Minibinder variants against a Corynebacterium carboxymuconolactone decarboxylase family protein

The target was a carboxymuconolactone decarboxylase family protein from Corynebacterium.

Target sequence: MENTPWGFLWPREQLSLQSRSLITVAILAALDRHQELETHIRGARRNGCSFEEIIEAILHSGVYSGMPTAVEGARIAQRIATEEQQVTS

Starting binder sequence: EIELTEEEKEKYKAAYELFSKTPGSSERDVKLGLFLLYLSHNGIFVSLTDDELAAKGQELYDAVFGN

This is the structural model for those sequences.
Amino acid sequence: MENTPWGFLWPREQLSLQSRSLITVAILAALDRHQELETHIRGARRNGCSFEEIIEAILHSGVYSGMPTAVEGARIAQRIATEEQQVTS
Amino acid sequence: EIELTEEEKEKYKAAYELFSKTPGSSERDVKLGLFLLYLSHNGIFVSLTDDELAAKGQELYDAVFGN
Repeated sequence: MENTPWGFLWPREQLSLQSRSLITVAILAALDRHQELETHIRGARRNGCSFEEIIEAILHSGVYSGMPTAVEGARIAQRIATEEQQVTS
Repeated sequence: EIELTEEEKEKYKAAYELFSKTPGSSERDVKLGLFLLYLSHNGIFVSLTDDELAAKGQELYDAVFGN
């Protein structure tokens, strides 16, 4: 997971880090891969994506993958957002 | 309390109709998704139980459609 393909694809300038993160989050939500989704939501935050953008991308994916997976993905993003608010002092 | 402008109502009506046509999506899931979209649009981040989210999804639906 943390090997050479990620070092090759993610630095490429054809898409911003933010765009790559939103694509990744949408795919993982659609595939119902919740643990990886959580990791990449946090990664999207580090890359400068807002929670609004992340949740929008997840709900957008539900148009094609079905709303049950999108709802669950958006709930995961909501939980992470509340956790970030609690860490802020 | 959910208050919507006429422009917001039109936006959520369009989203509801789009989500409702998605295969494998129940009316309940569509209402949940609609409310999650509403929360995100307003910058509101909360962790709700399934029952709370369902109640809020219905509340938003009623506000959008006037019933």

Every gain, loss and neutral result described here is a computational estimate, and the structures too were modelled rather than measured.

1. Leu39Phe, in the binder's second helix, was predicted to impair binding relative to the starting design, which remained the incumbent. Leu39 had only grazed the target's Gln78. The phenylalanine could not be placed with confidence, so the contacts offered no explanation.

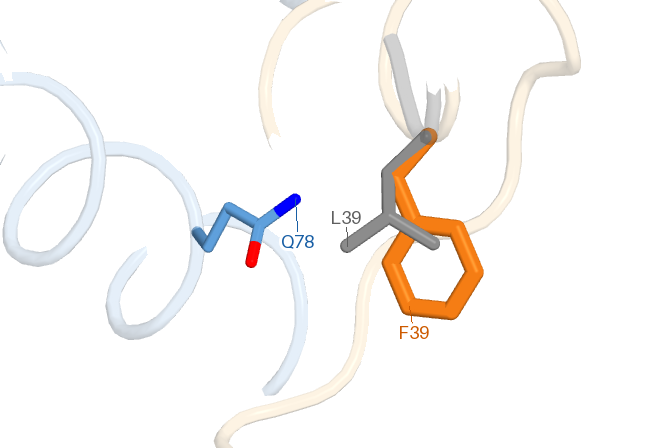
Leu39Phe beside the target's Gln78, with the old side chain in gray, the new one in orange and the target in blue. Dashes in these pictures mark polar contacts in a single prediction; the text counts only contacts that most of the models share.

2. Phe45Gln and Leu53Phe together were predicted to destabilize the complex. From a binder loop, Phe45 had lain against the target's Phe51, Glu52, Ile55 and Ala81, whereas glutamine reached only Ala81 and Thr82. Position 53, in the third helix, met the target's Arg75 with either side chain. Taking an aromatic ring off a largely nonpolar patch seemed the likelier cause, though the mutations were not tested separately.

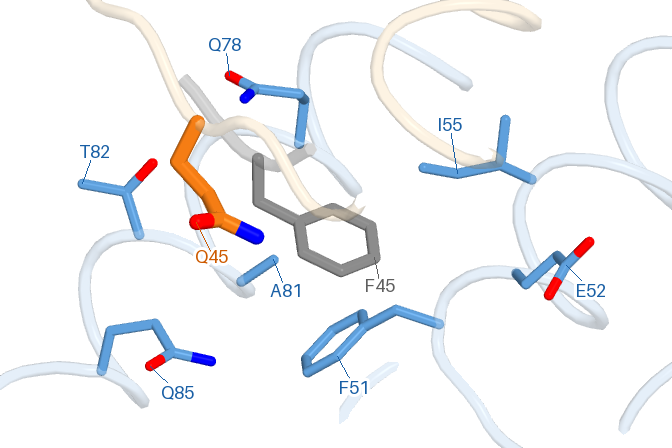
Phe45Gln among target residues including Phe51, Ile55, Ala81 and Thr82.

3. Ser47Val was predicted to boost binding greatly, and this candidate became the incumbent. The loop serine had hardly reached the target's Thr82, while valine settled against the target's Arg79. An arginine has a hydrocarbon stem beneath its charged tip, which may have suited the small, branched side chain.

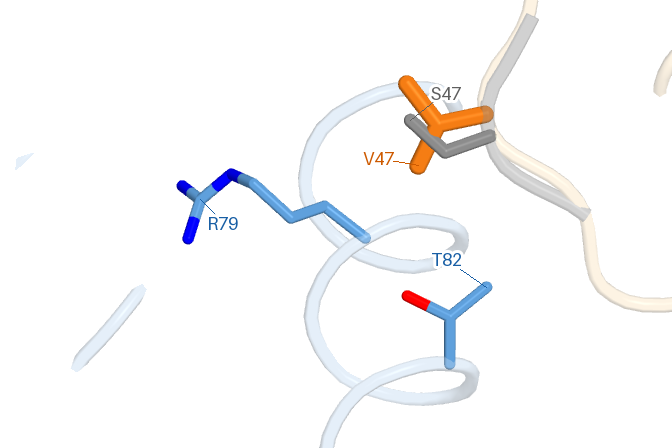
Ser47Val with the target's Arg79 and Thr82.

4. Phe19Trp, in the first helix, left predicted binding essentially unchanged and was not kept. Both rings covered the target's Leu59, Val63 and Met67, although the binder's Thr22 lost touch with the target's Gly66. This hydrophobic surface apparently accepted either aromatic residue without rewarding the extra bulk.

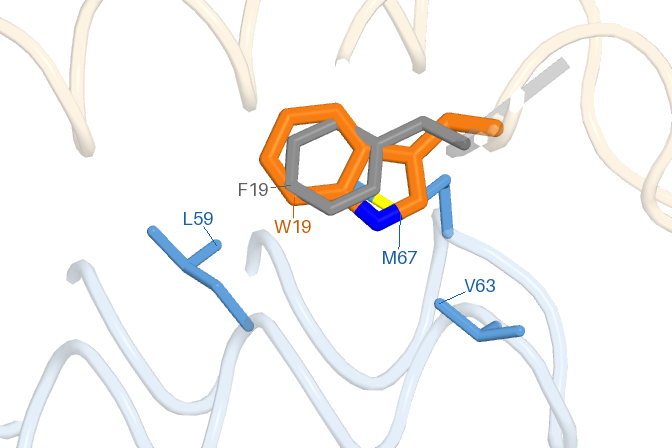
Phe19Trp against the target's Leu59, Val63 and Met67.

5. Leu37Asn, in the second helix, was predicted to diminish binding. Asparagine stayed against the target's Leu59 and added a hydrogen bond to its Glu56, while the binder's His41 gained one to the target's Glu52. However, binder residues Thr22 and Ile44 lost their hydrogen bonds to the target's Val63 and Gln78, respectively. The new polar contacts probably could not repay those losses and the poorer hydrophobic match.

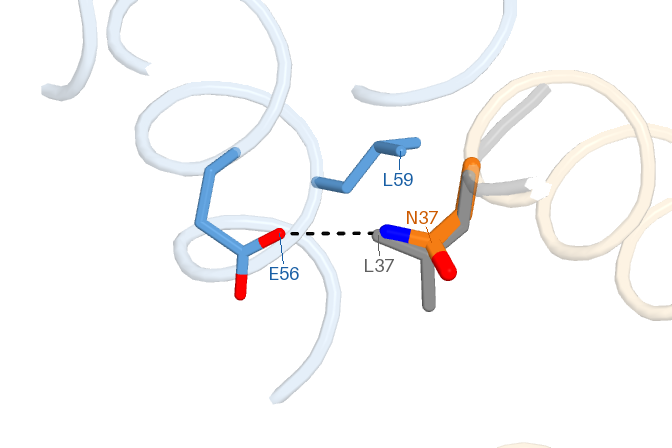
Leu37Asn with the target's Glu56 and Leu59.

6. With Ser40Val, the predicted stability of the complex hardly moved, and the incumbent stood. This second-helix serine rested on the target's Ile55, and valine reached its Glu52 as well. Elsewhere the binder's Phe45 also met that glutamate, but the binder's Leu36 left the target's Ala74, so small gains and losses may have cancelled.

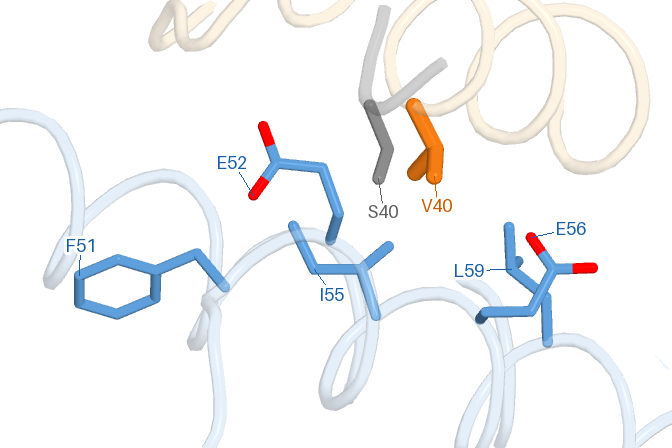
Ser40Val near target residues including Glu52 and Ile55.

7. Asp29Glu had no appreciable effect on predicted binding and was set aside. Either acid leaned from the second helix onto the target's Pro68. The extra methylene preserved the charge and found no new partner.

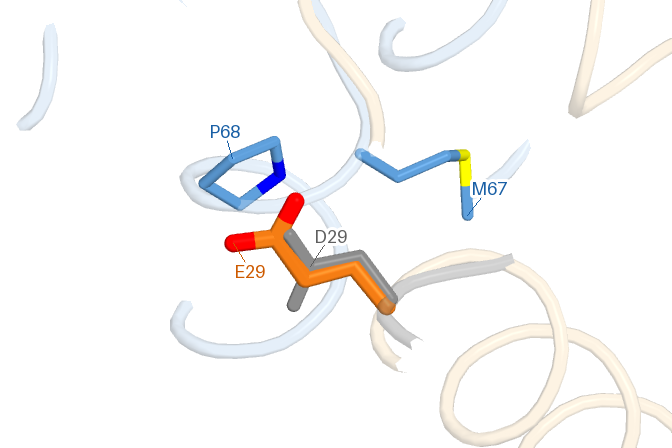
Asp29Glu beside the target's Met67 and Pro68.

8. Thr22Ala, in the loop after the first helix, was predicted to stabilize the complex and was carried forward. Threonine had hydrogen-bonded to the target's backbone at Gly62 and Val63. Alanine gave up those bonds and nestled against the target's Val63 and Met67, while the binder's neighboring Pro23 came onto the target's Tyr64 and Gly66. The smaller side chain probably let the loop sit more snugly, a fit worth more than the hydrogen bonds.

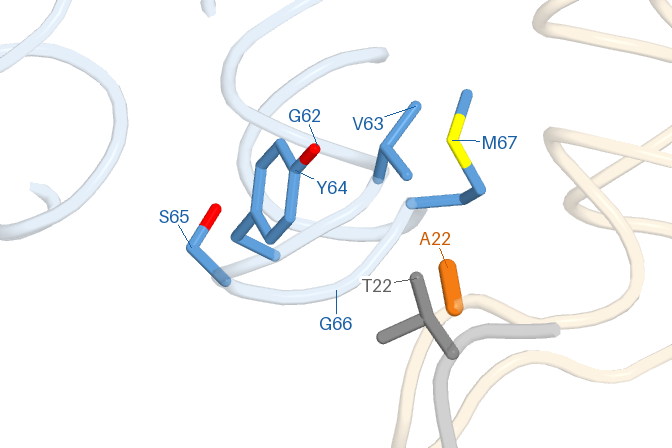
Thr22Ala with the target segment from Gly62 to Met67.

9. The pair Leu39Gln and Phe45Ser was predicted to impair binding. Gln39 turned a marginal contact with the target's Gln78 into a hydrogen bond, but the binder's backbone at Ile44 and Val46 lost its bonds to that same residue. Ser45 abandoned the target's Phe51 and Ala81 and merely brushed its Thr82 and Gln85. As in candidate 2, losing the ring was a plausible cause that could not be isolated.

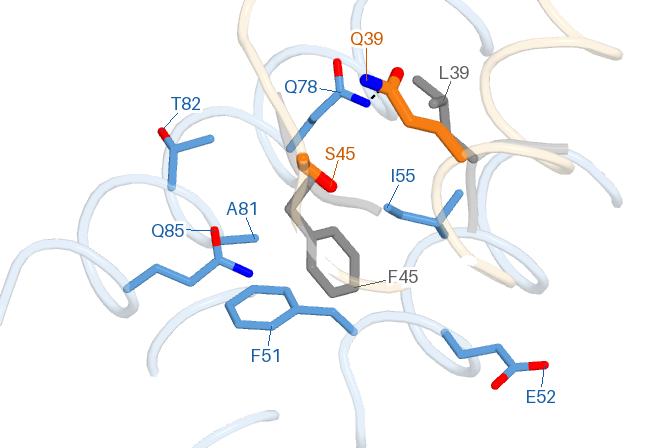
Phe45Ser and Leu39Gln with target residues including Phe51, Gln78 and Ala81.

10. Ala22Leu was predicted to destabilize the complex severely. Leucine retained the target's Val63 but not its Met67. The binder's Pro23 came away from the target's Tyr64 and Gly66, and the binder's Phe19 from the target's Leu59. Bulk here seemed to prop the loop away, even when that bulk was hydrophobic.

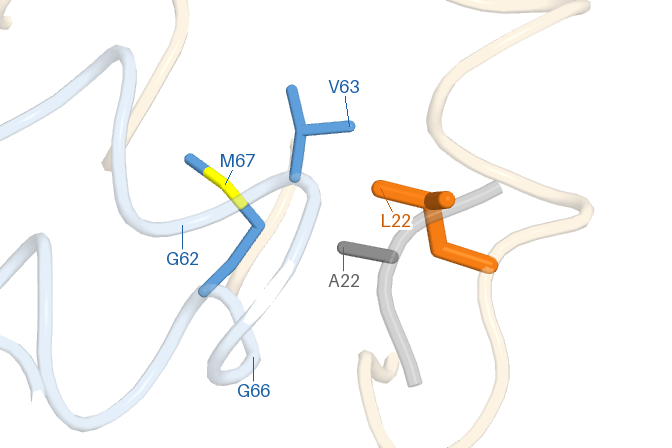
Ala22Leu with the target's Gly62, Val63, Gly66 and Met67.

11. Leu36Asp was predicted to diminish binding sharply. From the second helix, leucine had spanned the target's Val71, Ala74 and Arg75, whereas aspartate touched its Leu59 and Ala74. Hydrogen bonds from the binder's His41 and Ile44 to the target also disappeared. Burying a short, charged side chain on mostly nonpolar surface was probably costly, and no salt bridge to the arginine compensated.

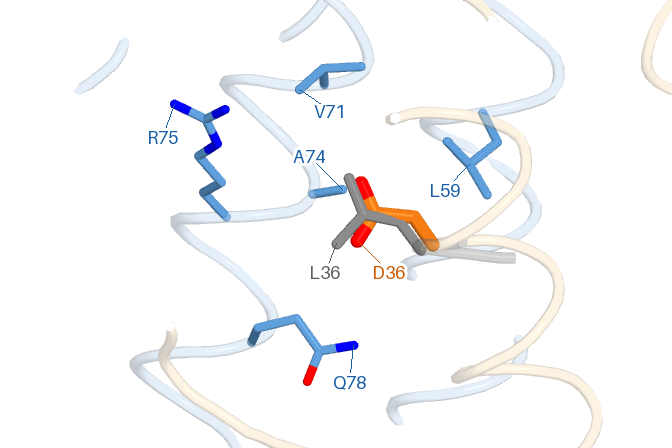
Leu36Asp among target residues including Leu59, Val71, Ala74 and Arg75.

12. Combining Leu36Ser with Ile44Tyr was predicted to impair binding greatly. Ser36 reached only the target's Leu59, surrendering all of leucine's partners. In the loop, Tyr44 lacked the backbone hydrogen bond that isoleucine had made to the target's Gln78. Candidate 11 pointed toward position 36 as the main problem, though the tyrosine may have contributed.

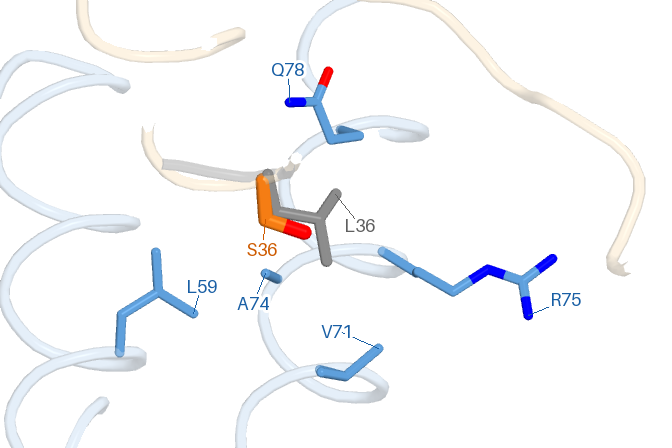
Leu36Ser with target residues including Leu59, Val71, Ala74 and Arg75.

13. Ala22Glu with Leu36Phe was predicted to destabilize the complex. Phe36 kept leucine's partners and added the target's Leu59 and Gln78. Glu22, however, exchanged the target's Val63 and Met67 for its Gly66, and the binder's Pro23 again lost its contacts. The disturbed loop may have outweighed the ring's broader reach, but the effect of Phe36 alone remained unknown.

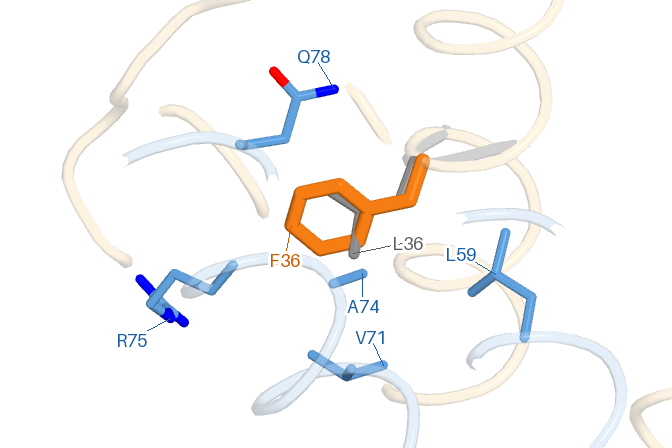
Leu36Phe with the target's Leu59, Val71, Ala74, Arg75 and Gln78.

14. Introduced together, Ala22Asn and Leu39His were predicted to diminish binding steeply. Asn22 replaced alanine's nonpolar contacts with hydrogen bonds to the target's backbone at Val63 and Tyr64, and the binder's Pro23 disengaged. His39, like leucine, only skimmed the target's Gln78, which lost its bond to the binder's Ile44. The result fitted a preference for close packing over hydrogen bonding at position 22, without clearing the histidine.

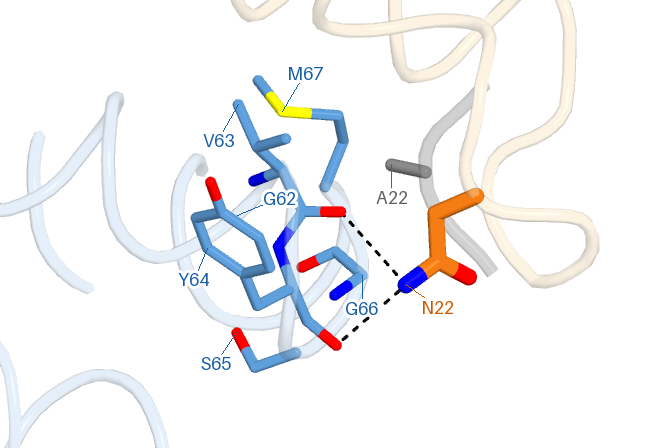
Ala22Asn with the target segment from Gly62 to Met67.

15. Ile44His was predicted to be roughly neutral, so the incumbent stayed. The backbone hydrogen bond to the target's Gln78 gave way to a glancing contact. That bond therefore seemed dispensable, and its loss was unlikely to explain the earlier declines by itself.

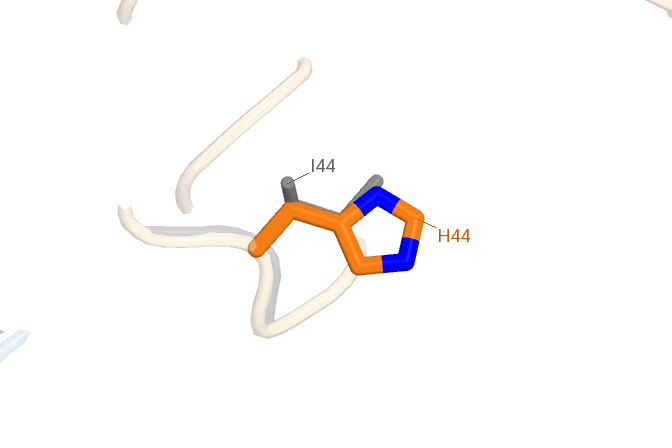
Ile44His, with no target residue near enough to be drawn.

16. Gly24Asn and Leu32Asn were jointly predicted to improve binding, and both entered the incumbent. Loop position 24 remained at the fringe of the target's Pro68, and position 32, in the second helix, still rested on the target's Val71. The binder's Asp50 also came near the target's Glu72, a pairing of like charges that would normally be unfavorable. These contacts did not explain the gain, and neither mutation could be credited alone.

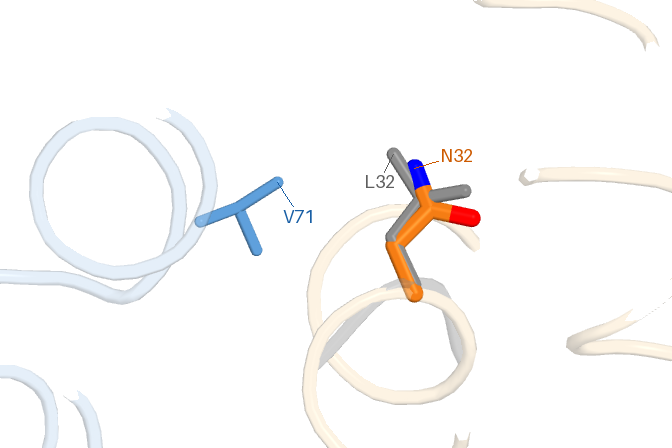
Leu32Asn beside the target's Val71.

17. Ser25Asp was predicted to impair binding. The loop serine had both touched the target's Met67 and hydrogen-bonded to its backbone. Aspartate kept the contact but lost the bond, and a new contact between the binder's Asp29 and the same methionine did not compensate. A hydroxyl can donate a hydrogen bond where a carboxylate cannot, and is cheaper to bury; either difference may have mattered.

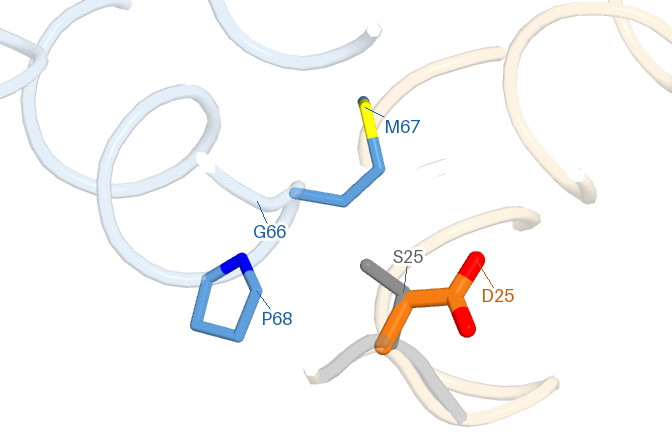
Ser25Asp with the target's Gly66, Met67 and Pro68.

18. Ala22Leu paired with Asn32Glu was predicted to destabilize the complex strongly. Leu22 still touched the target's Val63 and Met67, and Glu32 its Val71. Yet binder residues Leu18, Phe19 and Pro23 lost the target's Val63, Leu59 and Tyr64, respectively. This echoed candidate 10, suggesting that leucine displaced its neighbors, while the glutamate's share was unresolved.

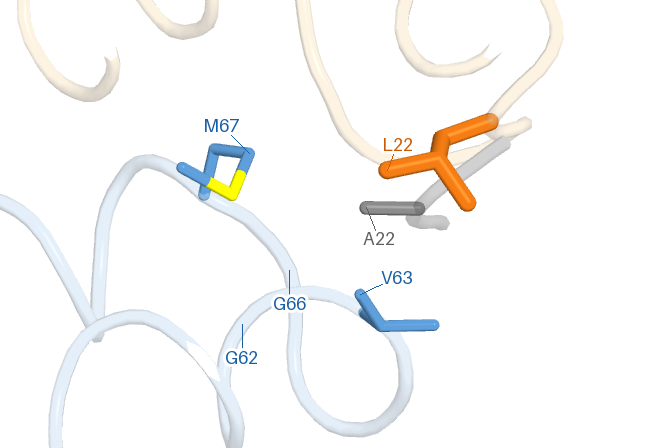
Ala22Leu near the target's Gly62, Val63, Gly66 and Met67.

19. Asn24Lys made little difference to predicted binding and was not adopted. Lysine, like asparagine, scarcely reached the target's Pro68, consistent with a peripheral loop position that tolerated a longer, charged side chain.

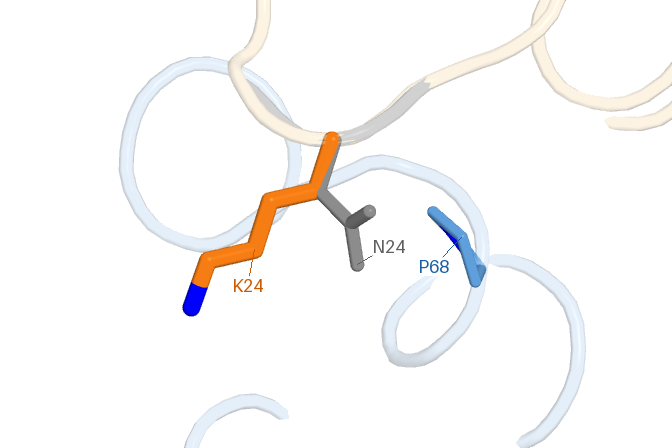
Asn24Lys beside the target's Pro68.

The best design overall was candidate 16, which carried Thr22Ala, Gly24Asn, Leu32Asn and Ser47Val. It was predicted to bind far better than the starting design, and its interface was modelled with confidence.

Final binder sequence: EIELTEEEKEKYKAAYELFSKAPNSSERDVKNGLFLLYLSHNGIFVVLTDDELAAKGQELYDAVFGN

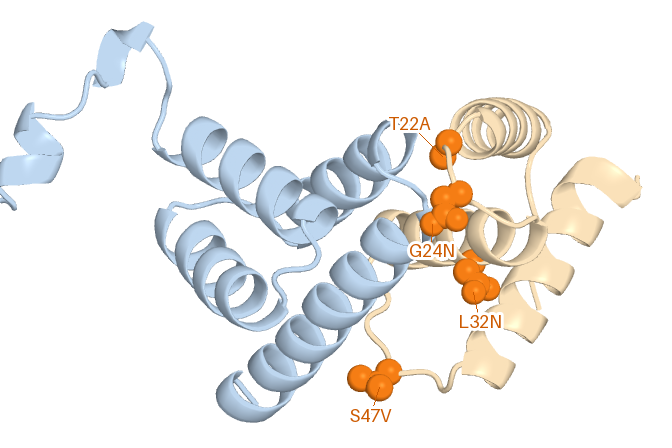
The whole final complex, with the target in pale blue, the binder in pale orange and side chains that differ from the start as orange spheres.

Against this target, the predictions favored closely fitted nonpolar side chains. On the binder, that meant an aromatic residue at 19 over the target's Leu59, Val63 and Met67, leucine at 36 across the target's Val71, Ala74 and Arg75, and leucine at 37 on the target's Leu59. In the first loop, they favored a small alanine at 22, with Pro23 lying along the target's Tyr64 to Gly66, and serine at 25 bonded to the backbone of the target's Met67. In the second loop, they favored valine at 47 against the target's Arg79 and, judging from paired mutations, phenylalanine at 45 on the target's Phe51 and Ala81.

The best design also held the target's Arg75 through a salt bridge from Asp50 and a backbone hydrogen bond from Leu48, though neither binder position was varied. Its asparagines at 24 and 32 were supported only as a pair, and binder positions 24, 29, 40 and 44 tolerated the single substitutions tried. The predictions argued against anything larger than alanine at 22, small polar or charged residues at 36, asparagine at 37, aspartate at 25, phenylalanine at 39 and probably polar replacements at 45. Extra hydrogen bonds were not favored when they came at the expense of packing.